The site on this target, a SiaC family regulatory phosphoprotein domain-containing protein from Bacteroidales, is a mostly helical surface where hydrophobic side chains lie among charged and polar ones. A binder must bury the first kind without leaving the others short of partners. All structures and effects here are computed, by comparing predicted interfaces, and none is measured.

Target sequence: MGFLVEETKITPFVSIEEGKITMKGRSIPEDSFEFYDPVLRACQDYVLNPPPNTEIIIHLDYVNSGSKKFLTNILTVFEGSYLQGNNYSIKWYYDVDDESIHDLGNDLKGIIKIPIQVILCDD

Starting nanobody sequence: DVQLVESGGGSVQAGGSLRLSCAASGRTSAIAAMAWFRQAPGKEREFVVAINVYSGSTSYADSVKGRFTISVDNAKDTVYLQMNSLKPEDTAVYYCAADYSGLLGFGDYDYWGLGTQVTVSS

Predicted structure:
Amino acid sequence: MGFLVEETKITPFVSIEEGKITMKGRSIPEDSFEFYDPVLRACQDYVLNPPPNTEIIIHLDYVNSGSKKFLTNILTVFEGSYLQGNNYSIKWYYDVDDESIHDLGNDLKGIIKIPIQVILCDD
Amino acid sequence: DVQLVESGGGSVQAGGSLRLSCAASGRTSAIAAMAWFRQAPGKEREFVVAINVYSGSTSYADSVKGRFTISVDNAKDTVYLQMNSLKPEDTAVYYCAADYSGLLGFGDYDYWGLGTQVTVSS
Repeated sequence: MGFLVEETKITPFVSIEEGKITMKGRSIPEDSFEFYDPVLRACQDYVLNPPPNTEIIIHLDYVNSGSKKFLTNILTVFEGSYLQGNNYSIKWYYDVDDESIHDLGNDLKGIIKIPIQVILCDD
Repeated sequence: DVQLVESGGGSVQAGGSLRLSCAASGRTSAIAAMAWFRQAPGKEREFVVAINVYSGSTSYADSVKGRFTISVDNAKDTVYLQMNSLKPEDTAVYYCAADYSGLLGFGDYDYWGLGTQVTVSS
């Protein structure tokens, strides 16, 4: 089952497909709950019958405080499934000189039990 | 926004039991962590227990382990605190808290109830 949200200037592209979850862009919605509620529901549905392996790819260039809470929530949803024996990996990309996104990735790597690779995205 | 309403507080003798409830309403679908805190007169608010309502993971303060049990209803918008073997030092206002992040730390919770009084007499 597929889930797709197109990118806007203030909200990220989100794709949830069997085995591959992608989030890319800027996350500064005016109402973080309104944007993330359907995304979160799709993630919760995904983990009801997940494939054996899922790659999560995150490449954000700005994340406001409300979005950070929902992003963390999303990762704990997949963490629950990971602890039940399903395999997940997270690739967290940051752009050159984006210390904020780099630091957020490292913070999450210290908190979330799913393996997170924090990766410099060079052009 | 989320509103949290606690109930079930009251007075009980030491060794007794109480069951607290916390009902969440409003934008509850994304709430992942729910917790109980307590505050005795003249003391700072202290963590009691938290649960991630989706994973079922829990974290208990050492002072209540084995005596208190947190649980959540099937709709994931009401949590319960079963308090057994109550002691006078459990006397406090008990606050329900909720958070979108799902982490079970002592950190900032987004939403708080007004609290319910629990009094344990010797």

Numbering is sequential along each chain and follows no antibody scheme. Substitutions are always in the binder, and each design is built on and compared with the best so far, called the working design.

The first design changes S to F at position 29 in CDR1, where serine hydrogen-bonds to target D37. It is predicted to bind much more weakly. No reliable binding mode emerges, so the cause is unclear, although the ring may not fit these surroundings.

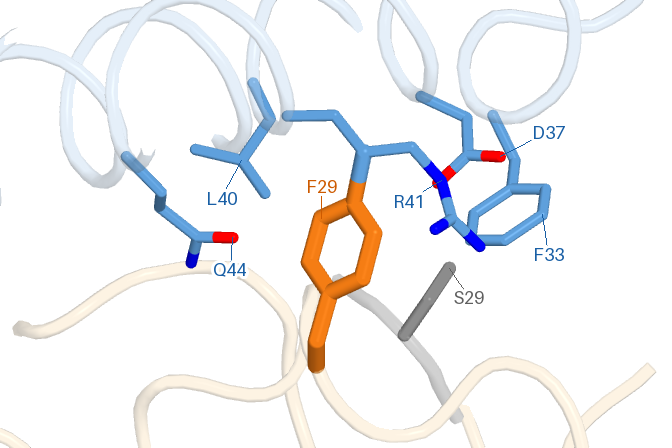
S to F at position 29 near target F33, D37, L40, R41 and Q44, with the old side chain gray, the new one orange and target residues blue. Only one of the repeated predictions is pictured each time, with dashes for its possible hydrogen bonds; the text follows the consensus of the predictions, so the two can differ.

The next substitution is S to R at position 57, a CDR2 serine with no consistent target contact. Predicted affinity increases, and this becomes the working design. R57 forms a salt bridge with target E79 and rests against L83, while binder D99 gains contact with target K69. Arginine's reach and charge probably outweigh repulsion from nearby target K113.

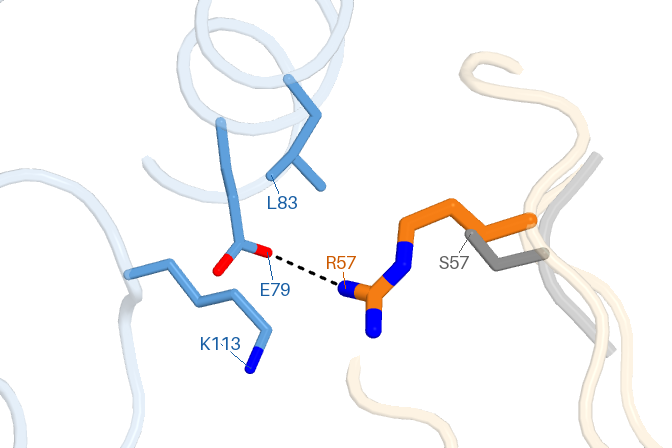
S to R at position 57, with target E79, L83 and K113.

S to V at position 29 is paired with G to V at position 102 in CDR3. The serine bonds to target D37, and the glycine only grazes T76. This design is expected to be a much weaker binder. Its placement is uncertain, and either the lost hydroxyl or a stiffer CDR3 could be responsible.

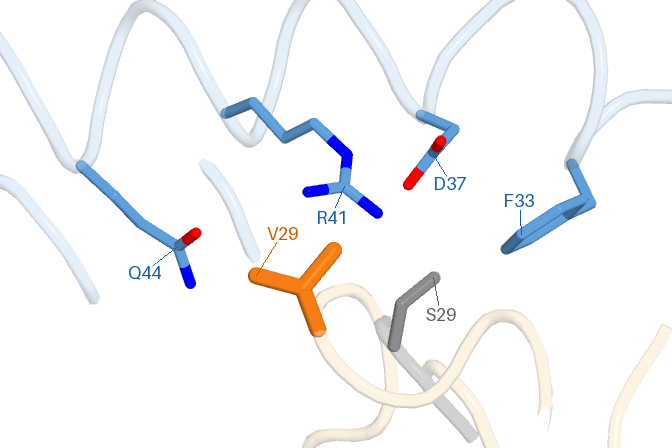
S to V at position 29, with target F33, D37, R41 and Q44.

Another design combines S to W at position 29, again replacing the partner of target D37, with S to L at position 101. Binder S101 lies against target K69 and T72 and shares a backbone hydrogen bond with N73. Predicted affinity decreases sharply, with no dependable complex. Either larger side chain may crowd the interface.

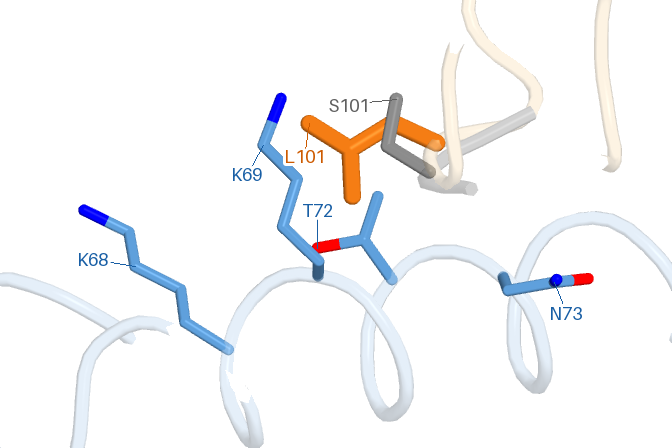
S to L at position 101, overlaid on the earlier design's pose, with target K68, K69, T72 and N73.

S to F at position 29 returns, now with Y to N at position 54 in CDR2. The serine bonds to target D37, and the tyrosine touches and hydrogen-bonds to Q44. The pair is predicted to bind more tightly and joins the working design.

F29 lies across target D37, L40 and R41, and its backbone bonds to Q44. N54 hydrogen-bonds to target N73 and T76 and contacts V77. Binder A32, N52 and S55 gain contacts with target N73, T76 and E79, respectively, while the R27 salt bridge to target D31, the A30 contact with F33 and the D99 contact with K69 disappear. The binder appears to reseat itself. Since F29 alone is unfavorable in the starting design, its value probably depends on N54, R57 or both.

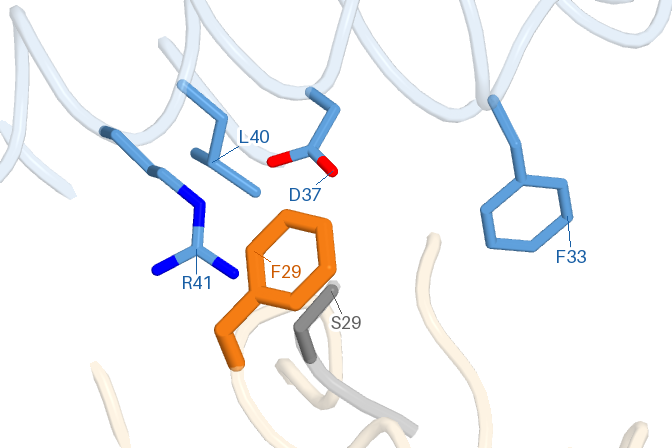
S to F at position 29, with target F33, D37, L40 and R41.

N to L at position 52 and D to G at position 110 replace a contact with target T76 and a salt bridge to K69. Together they are expected to hurt greatly, and the binder cannot be placed with confidence. Losing the charge pair is a plausible cause, but neither substitution is tested alone.

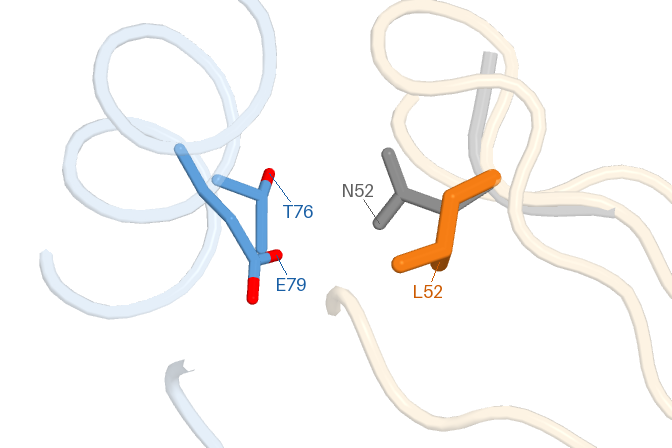
N to L at position 52, overlaid on the earlier design's pose, with target T76 and E79.

The following design changes Y to M at position 100 in CDR3. This tyrosine sits against target F33, K69 and F70, with its backbone bonded to N73. Predicted affinity decreases steeply, and no clear binding mode remains. A flexible methionine probably cannot replace a flat ring beside two target phenylalanines.

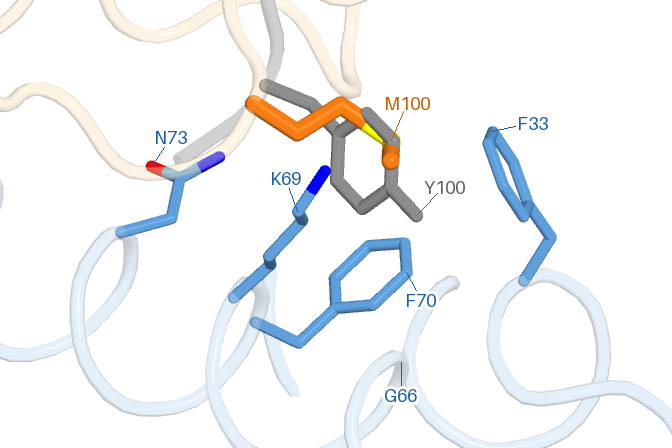
Y to M at position 100, with target F33, G66, K69, F70 and N73.

R to V at position 27 accompanies Y to W at position 100. Both original residues touch target F33, and the tyrosine also meets K69, F70 and N73. The result is expected to be a far weaker binder. V27 and W100 keep these contacts except for K69. Binder F29 gains target F33, but A30 loses F70 and R57 loses L83. The larger ring may shift the binder, although valine could also contribute.

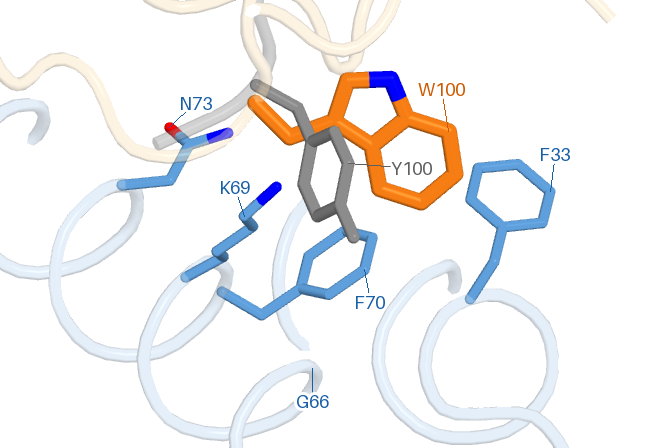
Y to W at position 100, with target F33, G66, K69, F70 and N73.

Within CDR2, N to Y at position 52 is combined with N to Y at position 54. Both asparagines touch target T76, and N54 also reaches N73 and V77. This design is predicted to bind far more weakly and has no trustworthy pose. Two rings may be too bulky where small amides fit closely against the helix.

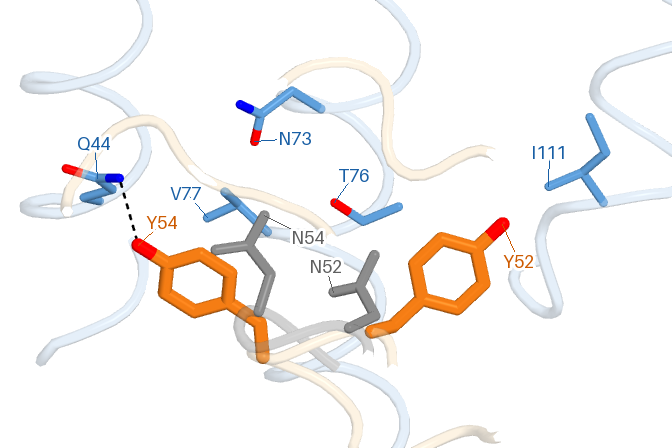
N to Y at positions 52 and 54, with target Q44, N73, T76, V77 and I111.

F to M at position 29 and Y to R at position 100 replace the ring over target D37, L40 and R41 and the ring beside F33, K69 and F70. A large decrease in predicted affinity follows, and the complex is poorly defined. Flexible chains probably fill these sites less well, and arginine may also repel target K69.

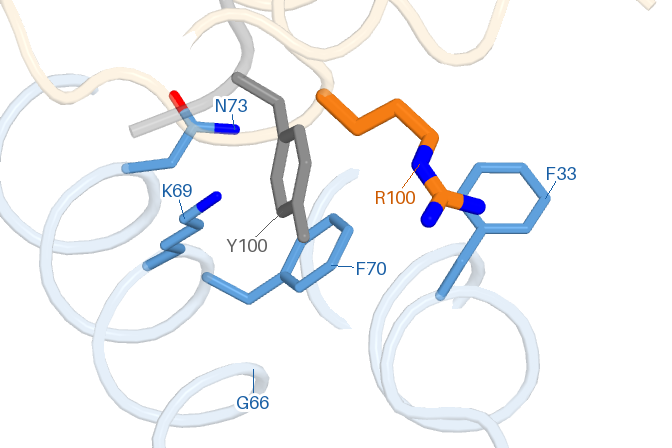
Y to R at position 100, with target F33, G66, K69, F70 and N73.

The next design has F to L at position 29, which faces target D37, L40 and R41, and S to L at position 101, which meets K69 and N73. The substitutions are expected to hurt severely, and no credible arrangement is found. Both designs containing L101 behave this way, suggesting limited room there, but both also alter position 29.

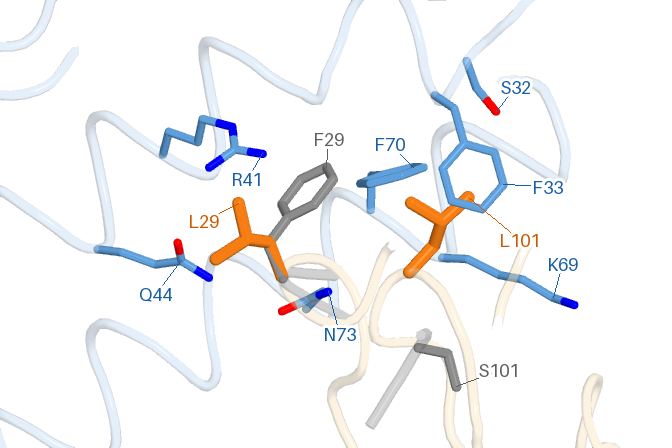
F to L at position 29 and S to L at position 101, overlaid on the earlier design's pose, with target F33, R41, Q44, K69, F70 and N73.

In CDR3, G to D at position 105 comes with Y to W at position 111. The glycine has no stable target contact, and the tyrosine only brushes target F33. This design is expected to be a stronger binder and becomes the working design. W111 settles against F33, and binder A30 regains its contact there, while D105 finds no lasting partner. Fuller burial of F33 is the likely explanation, though the two substitutions are not separated.

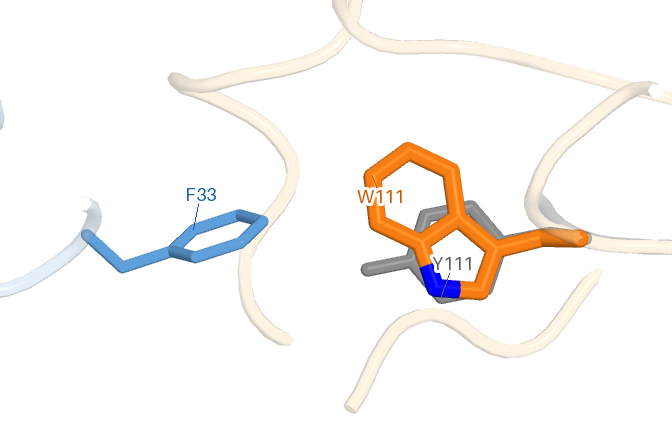
Y to W at position 111, with target F33.

N to Y at position 54 and R to S at position 57 restore two starting residues. N54 bonds to target N73 and T76, while R57 engages E79, L83 and the backbone of I111. Predicted affinity decreases greatly. Y54 bonds to target Q44 and N73 and touches T76 and V77, but its hydrogen bond to T76 is gone. S57 makes no consistent contact, and binder N52 and S55 lose theirs. CDR2 apparently loses much of its hold, in keeping with the earlier benefit of R57.

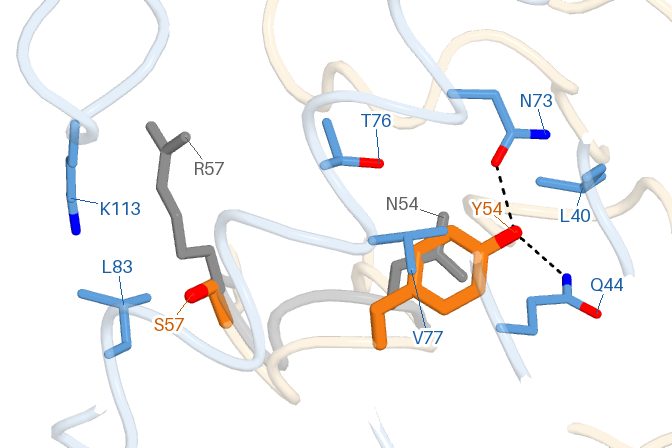
N to Y at position 54 and R to S at position 57, with target Q44, N73, T76, V77, L83 and K113.

F to K at position 29 replaces the ring covering target D37, L40 and R41. The design is predicted to bind much more weakly. K29 keeps the backbone bond to target Q44 but loses that packing and brings positive charge near R41, and binder R57 loses target L83. Poorer burial and repulsion probably both contribute.

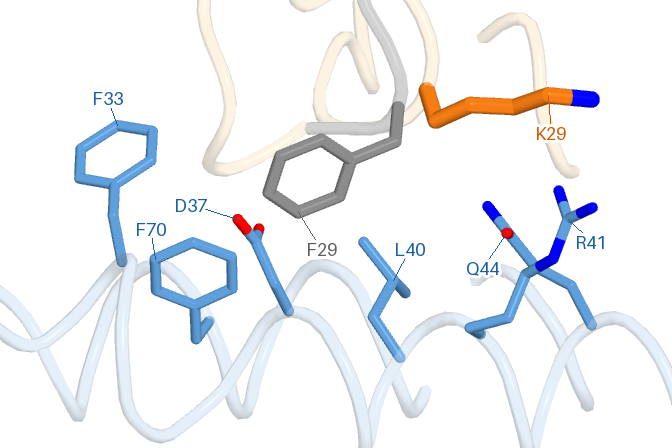
F to K at position 29, with target F33, D37, L40, R41, Q44 and F70.

A to R at position 30 is paired with Y to F at position 100. Both original residues touch target F33 and F70 and bond to N73 through their backbones, and Y100 also touches K69. Predicted affinity decreases substantially. F100 retains the tyrosine's contacts, whereas R30 gains a salt bridge with target D37 but loses F70. Binder R27 loses target F33, and R57 loses L83. Arginine may be too large here, although a role for the missing hydroxyl cannot be excluded.

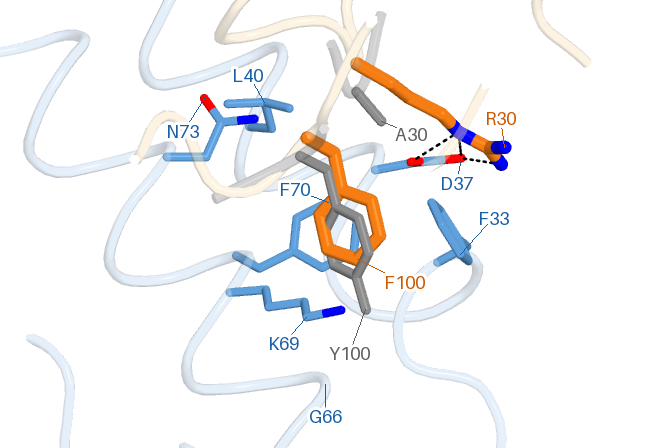
A to R at position 30 and Y to F at position 100, with target F33, D37, L40, K69, F70 and N73.

The best design overall carries F29, N54, R57, D105 and W111. Its interface is modelled with confidence, and it is predicted to bind much more tightly than the starting nanobody.

Final sequence: DVQLVESGGGSVQAGGSLRLSCAASGRTFAIAAMAWFRQAPGKEREFVVAINVNSGRTSYADSVKGRFTISVDNAKDTVYLQMNSLKPEDTAVYYCAADYSGLLDFGDYDWWGLGTQVTVSS

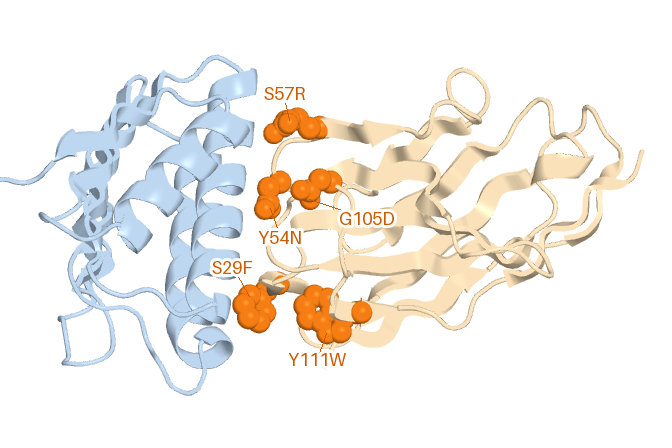
The final complex, with the target pale blue, the binder pale orange and side chains that differ from the start as orange spheres.

The predictions favor a binder that covers target F33 and F70 with Y100 and a small A30, with W111 adding cover over F33. Target N73 takes hydrogen bonds from the backbone of binder positions 30, 100 and 101. A compact amide at position 54 suits target N73 and T76, and in that setting, with R57 present, phenylalanine at position 29 suits the surface formed by D37, L40 and R41. The favored charge pairs are binder R57 with target E79 and binder D110 with target K69.

The predictions disfavor lysine at position 29 and methionine at position 100. On less certain evidence from paired substitutions, they also disfavor other replacements of F29 or Y100, added bulk at positions 30, 52, 54, 101 and 102, and loss of the acid at position 110.